The target is a DNA-binding response regulator of the OmpR family from Sphingobium.

Target sequence: MNAPTKARTIMIVEDEAMIALMLEDFVESLGHHLHGVAATVEEGCALAKEGDFDLAILDCNLAGEQVWPVVDVLVERSIPYILSSGGSLTEIPPEYAGGPMLEKPYTINTIAELLATVD

Starting nanobody binder, numbered sequentially along the chain: QVQLVESGGGSVQPGESLRLSCQASGRTISDFFMAWYRQAPGKQRELVARISPYGRTNYGDSAWGRFTISRDNTRNTVYLQMTSLNVEDTAVYYCNGIDIDDVFSPDEDDYWGRGTQVTVSS

Modelled complex:
């Protein structure tokens, strides 16, 4: 594992509890900190409006919800984000596309490499 | 294959403590998410506590503040320390595990023990 270039404080939105726990573990094992974890769009929006953090990792596939309201909060606050997806590209509107992607299934190494490229 | 065997259950009075153990065999569990669930008669199975491969924990509402999950990877064992037990804690307690590599695999079953009975009565 590469040491992080800069430790970040990271927000997570993920509705599958085991994936959220795994991602929390990966983030902290890589030397980063957690701002918080949300399982719903409503929780994600609330979490995104508060406090100081540097980056968000957002699951595109929240059960029955679209993550874009959370993205809108982050964009307004100029906070960068990474989208996580299960491999389908058809559900990302063009205004949210083009940034870094974390395709499932991912490993701690995949996350470390991606985080090393995000400024 | 992983086999999970729970122990440490029994009958206690309200306010007492118990420590449950879950011994794993077949593979090391160092890369597993491990959990305790419980099921009281006539109720749905509910999460009691979960511990990640790196030691992060989550607790169900009924367990918060009273129970502690821990793991000892050198002994391939997970524990549930239960304190301040009350009658509502009476249930069969199950050990559960899932390999971190299988978290994204919806068709893969997690591993379950057969359970250990905890009975709290005055």
């Amino acid at each position: 594992m590469n040491a992080p270039t800069k430790a970040r404080t990271i927000m997570i939105v993920e509705d599958e509890a085991m994936i959220a726990l795994m991602l929390e573990d990966f983030v902290e094992s890589l030397g980063h900190h957690l701002h918080g974890v949300a399982a719903t769009v409503e929780e994600g929006c609330a979490l995104a409006k508060e406090g100081d953090f540097d980056l968000a990792i957002l699951d595109c596939n929240l059960a029955g919800e679209q993550v874009w309201p959370v993205v809108d909060v982050l964009v307004e606050r100029s906070i960068p984000y990474i989208l996580s997806s299960g491999g389908s590209l058809t559900e990302i509107p063009p205004e949210y596309a083009g940034g870094p992607m974390l395709e499932k299934p991912y490993t701690i190494n995949t996350i470390a490499e991606l985080l090393a490229t995000v400024d | 294959q992983v086999q999970l065997v729970e122990s440490g259950g029994g009958s206690v009075q309200p306010g007492e403590s118990l420590r449950l153990s879950c011994q794993a065999s077949g593979r090391t569990i160092s890369d597993f998410f491990m959990a305790w669930y419980r099921q009281a008669p006539g109720k749905q199975r509910e999460l009691v506590a979960r511990i990640s491969p790196y030691g992060r924990t989550n607790y169900g509402d009924s367990a918060w503040g009273r129970f502690t999950i821990s793991r000892d990877n050198t002994r391939n064992t997970v524990y549930l320390q239960m304190t301040s037990l009350n009658v509502e804690d009476t249930a069969v307690y199950y050990c559960n595990g899932i390999d971190i590599d299988d978290v994204f695999s919806p068709d893969e079953d997690d591993y379950w023990g057969r359970g250990t009975q905890v009975t709290v009565s005055s």

However plausible they look, the structures and binding effects described here are computed predictions, not measurements.

Here's my read on D110T: probably no real difference in predicted affinity. Neither the aspartate nor the threonine at this CDR3 position keeps a steady contact with the target, which may be why losing the charge matters so little. Elsewhere, the backbone of binder Y54 gains a hydrogen bond to target D25. The starting nanobody remains the parent sequence, the best so far and the basis for each new design.

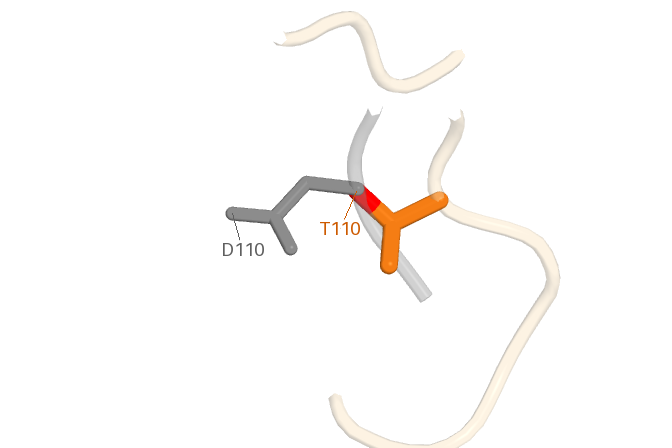
The D110T site has no target residue near enough to draw; close-ups show the old side chain in gray, the new one in orange and any target residues in blue. In every panel, a dashed line is a polar contact in that particular model; a bond that most other predictions lack is treated as absent in the text.

Following R50K, predicted affinity falls far below that of the parent sequence. The arginine, in CDR2, rests against target M18 and L21, whereas with lysine the binder cannot be placed reliably. Both residues are positive, so arginine's reach and flat guanidinium group probably matter more than charge alone. R50 stays.

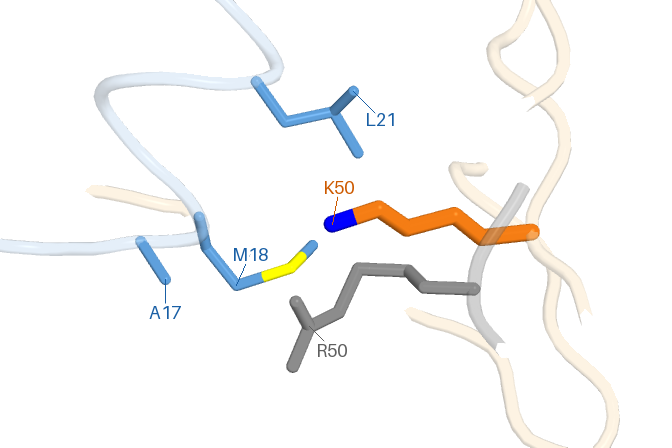
The R50K replacement beside target A17, M18 and L21.

The Y54F design is expected to bind about as well as the parent sequence. In CDR2, tyrosine lies against target D25 and F26, while phenylalanine touches only D25. Both the hydroxyl and the F26 contact appear dispensable, but the replacement is not adopted.

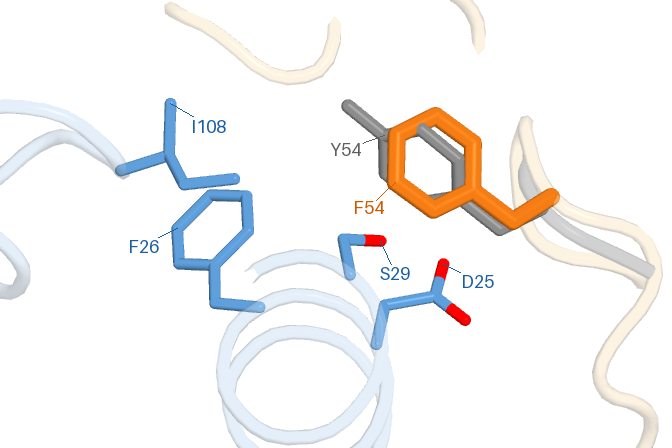
Y54F with target D25, F26, S29 and I108.

In the modelled complex, I100F is an affinity-reducing replacement. The old and new CDR3 side chains both meet target M22 and F26, so the contacts do not explain the loss, though a bulky, rigid ring may fit less comfortably. The backbone hydrogen bond from binder Y54 to target D25 appears again, yet the parent sequence stands.

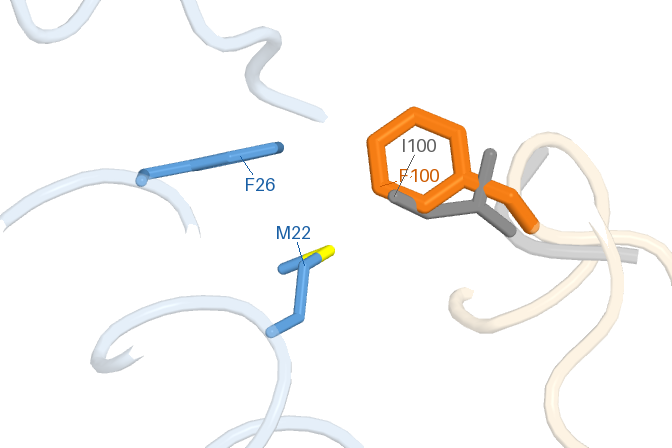
I100F next to target M22 and F26.

My read on V103E is a large predicted loss of affinity. This CDR3 valine sits against target M18, I19 and M22, and the glutamate design has no dependable binding arrangement. A carboxylate among these nonpolar side chains would probably shed water without finding a polar partner. Valine is retained.

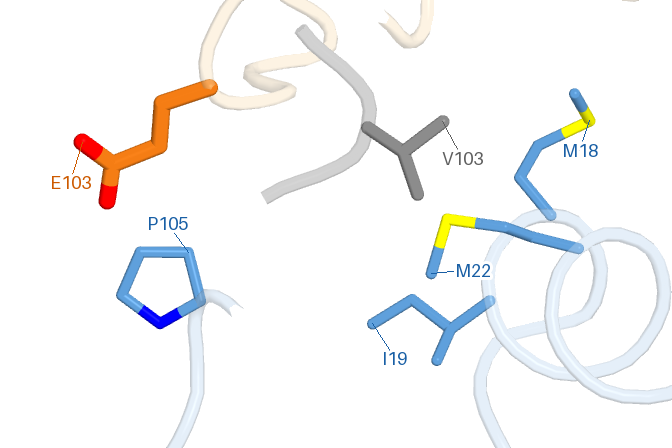
The V103E design laid onto the earlier design's pose, with target M18, I19, M22 and P105.

With F104D, computed affinity drops sharply relative to the parent sequence. The binder's CDR3 phenylalanine spans target I19 and M22 on a helix and target K104, P105 and Y106 on a loop. With aspartate, no convincing complex emerges, probably because a short, charged group cannot cover this largely nonpolar surface. The replacement is dropped.

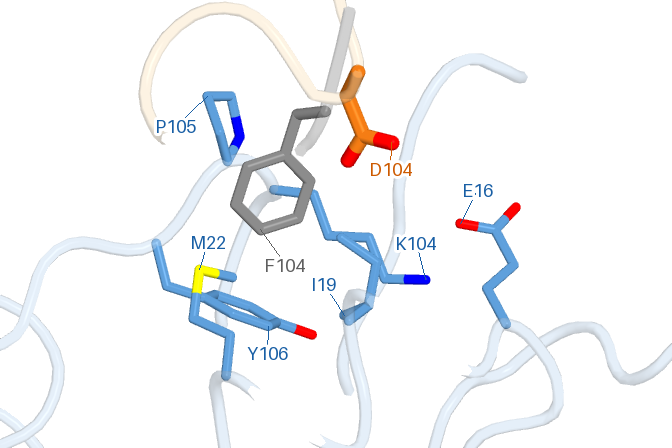
Binder F104D among target E16, I19, M22, K104, P105 and Y106.

The Y54K design is predicted to bind more tightly than the parent sequence. Where tyrosine touches target D25 and F26, lysine keeps the D25 contact and adds a backbone hydrogen bond to it, while binder R56 stops packing against D25. The same hydrogen bond appears in earlier designs without benefit, so a likelier explanation is the new positive charge near acidic target E24, D25 and E28. Y54K joins the parent sequence.

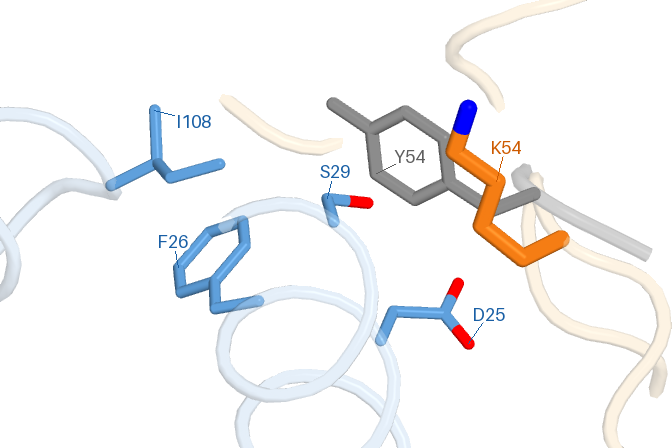
Y54K alongside target D25, F26, S29 and I108.

S52A comes out roughly neutral for predicted affinity. This CDR2 serine hydrogen-bonds to target D25, whereas alanine nestles against target L21 and D25. Nearby, binder K54 reaches target S29, binder R56 reaches target L21, and the binder's G55 backbone hydrogen-bonds to D25, although binder V103 loses target M22. These shifts may offset the missing hydroxyl. The parent sequence keeps serine.

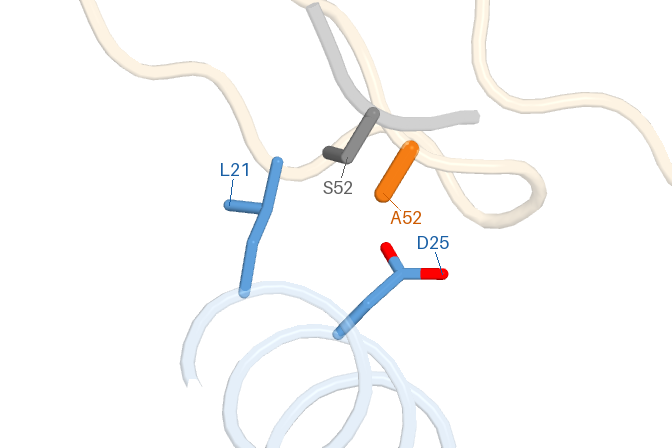
S52A with target L21 and D25.

For I98G, the prediction reads as a severe loss of affinity. In the parent sequence this CDR3 isoleucine leans on target M18, and with glycine the binder's placement becomes uncertain. Glycine removes the side chain and frees the backbone, so the cost could come from lost packing, a looser loop or both. I98 stays.

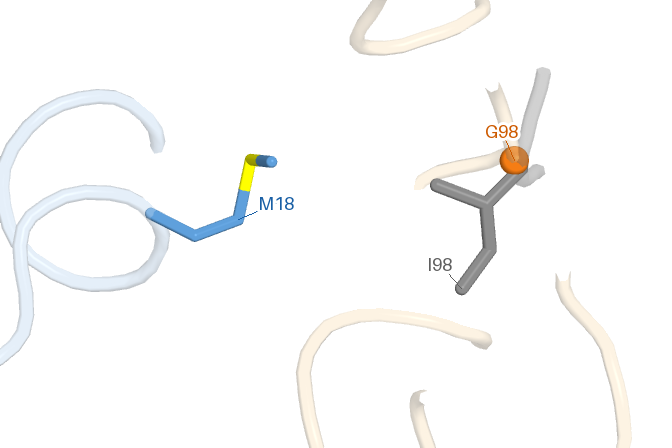
The I98G replacement near target M18.

After F33M, modelled affinity rises above that of the parent sequence. Methionine in CDR1 meets target M18, L21 and M22, just as phenylalanine does, and binder K54 picks up target S29. The unchanged partners at position 33 leave the cause open, but a flexible chain may follow this nonpolar surface better than a ring. F33M is carried forward with Y54K.

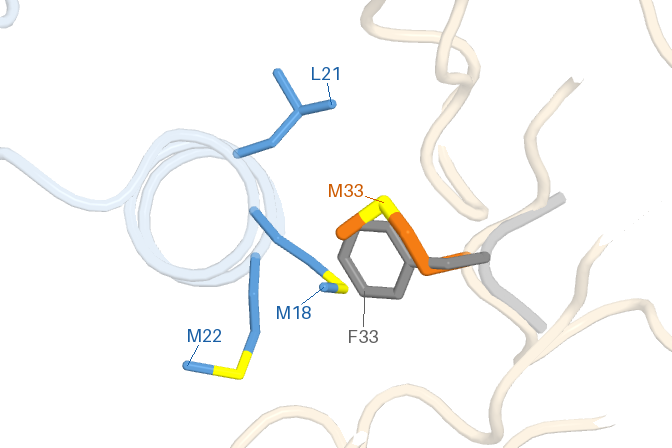
F33M beside target M18, L21 and M22.

The F104I design is expected to hold the target about as well as the parent sequence does. Isoleucine preserves the contacts with target I19, M22, P105 and Y106 but gives up target K104, and binder I100 gains target D25. Set beside F104D, this suggests that the position needs hydrophobic bulk but not necessarily an aromatic ring. The parent sequence is unchanged.

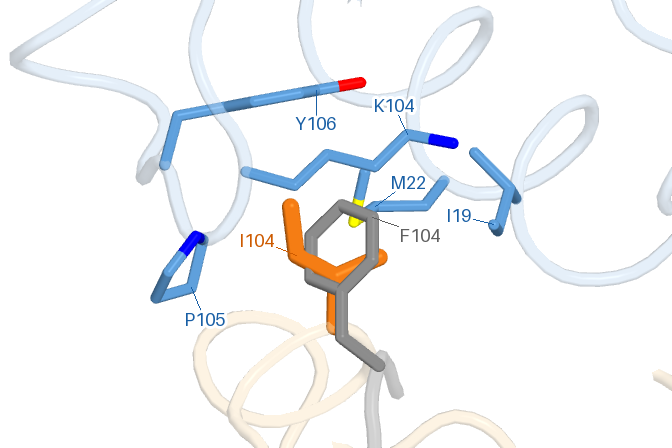
Binder F104I with target I19, M22, K104, P105 and Y106.

In the computed complex, S52K is a strongly affinity-reducing replacement. Serine offers a hydrogen bond to target D25, while the lysine design settles into no trustworthy pose. Since alanine is tolerated, the likely problem is a lack of room, even with acidic target residues nearby. Serine remains.

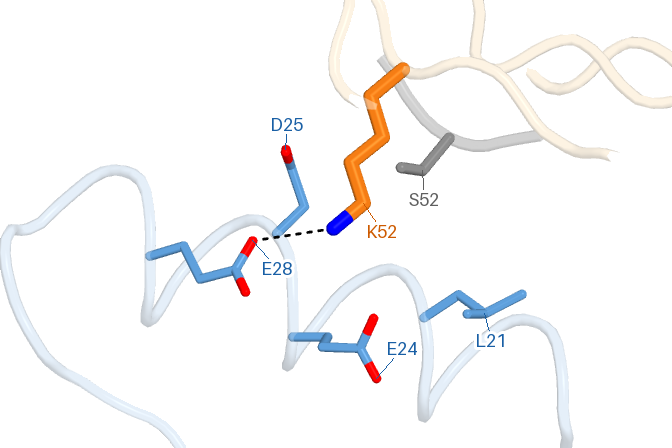
S52K among target L21, E24, D25 and E28.

My read on I100L is a loss in predicted affinity. Leucine touches target M22 and F26 as isoleucine does, so the contacts give no explanation. Together with I100F, the result suggests that isoleucine's shape, branched close to the backbone, matters beyond simple hydrophobicity. I100 is kept.

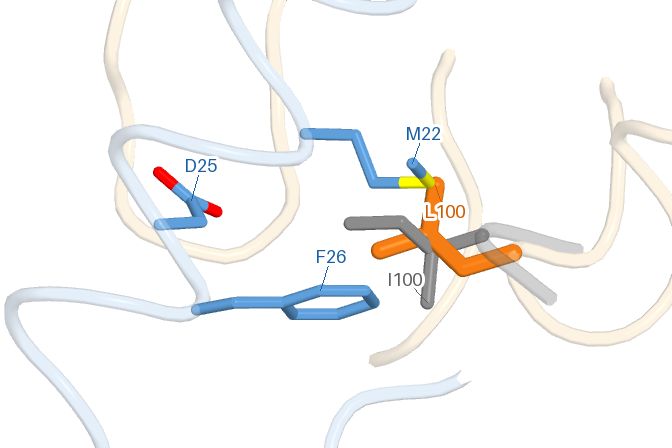
I100L next to target M22, D25 and F26.

Following V103G, predicted affinity decreases relative to the parent sequence. Valine here covers target M18 and M22, whereas glycine only grazes target Y106 and T107. Binder I98 and F104 gain target M18, but F104 loses target K104 and Y106, and binder I100 loses target F26. The valine seems to help seat the whole CDR3 loop, and it stays.

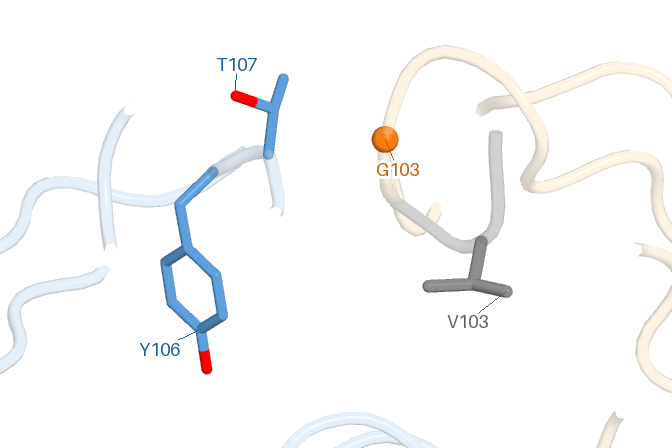
V103G, with the old binder laid onto the new pose and target Y106 and T107 drawn.

The R50I design is predicted to bind more weakly than the parent sequence. Isoleucine retains arginine's contacts with target M18 and L21 and adds target A17. Binder K54 gains a hydrogen bond to target S29, while binder M33 loses target M22. That loss may contribute, and, as with R50K, arginine's long, flat-ended shape may be hard to replace. R50I is not adopted.

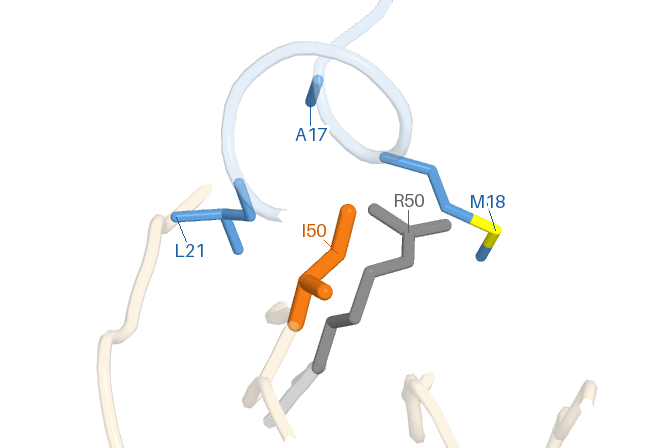
R50I beside target A17, M18 and L21.

The best design overall carries F33M and Y54K. Its interface is modelled with confidence, and it is predicted to bind far better than the starting nanobody.

Final sequence: QVQLVESGGGSVQPGESLRLSCQASGRTISDFMMAWYRQAPGKQRELVARISPKGRTNYGDSAWGRFTISRDNTRNTVYLQMTSLNVEDTAVYYCNGIDIDDVFSPDEDDYWGRGTQVTVSS

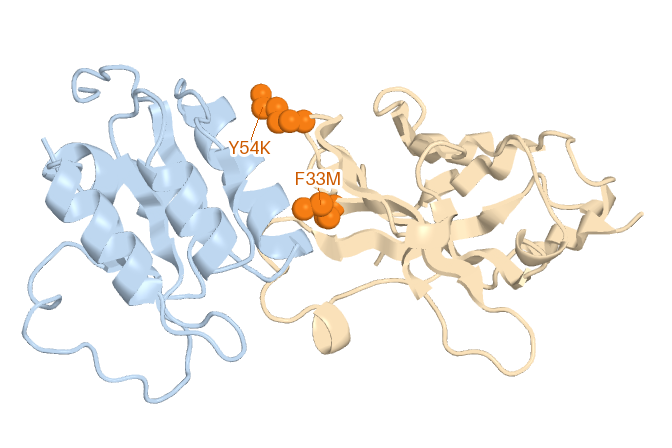
The whole final complex, with the target in pale blue, the binder in pale orange and the F33M and Y54K side chains as orange spheres.

The predictions favor a binder that covers the target's nonpolar helical patch of M18, I19, L21, M22 and F26 with well-fitted side chains. On the binder, that means methionine over phenylalanine at 33, arginine at 50, isoleucine at 98 and 100, and valine at 103. Either phenylalanine or isoleucine at 104 extends the interface to the target loop around P105 and Y106.

Along the target's acidic stretch, they favor positive charge where there appears to be room for it. Binder K54 lies against target D25 and S29, and binder R56, which is never varied, forms salt bridges with target E24 and E28. Binder position 52 does best kept small, as serine or alanine.

The predictions argue against acidic residues at binder positions 103 and 104, glycine at 98 or 103, and lysine at 52. They also disfavor lysine or isoleucine at 50 and leucine or phenylalanine at 100, where preserving the charge or the contact partners is not enough to preserve predicted affinity.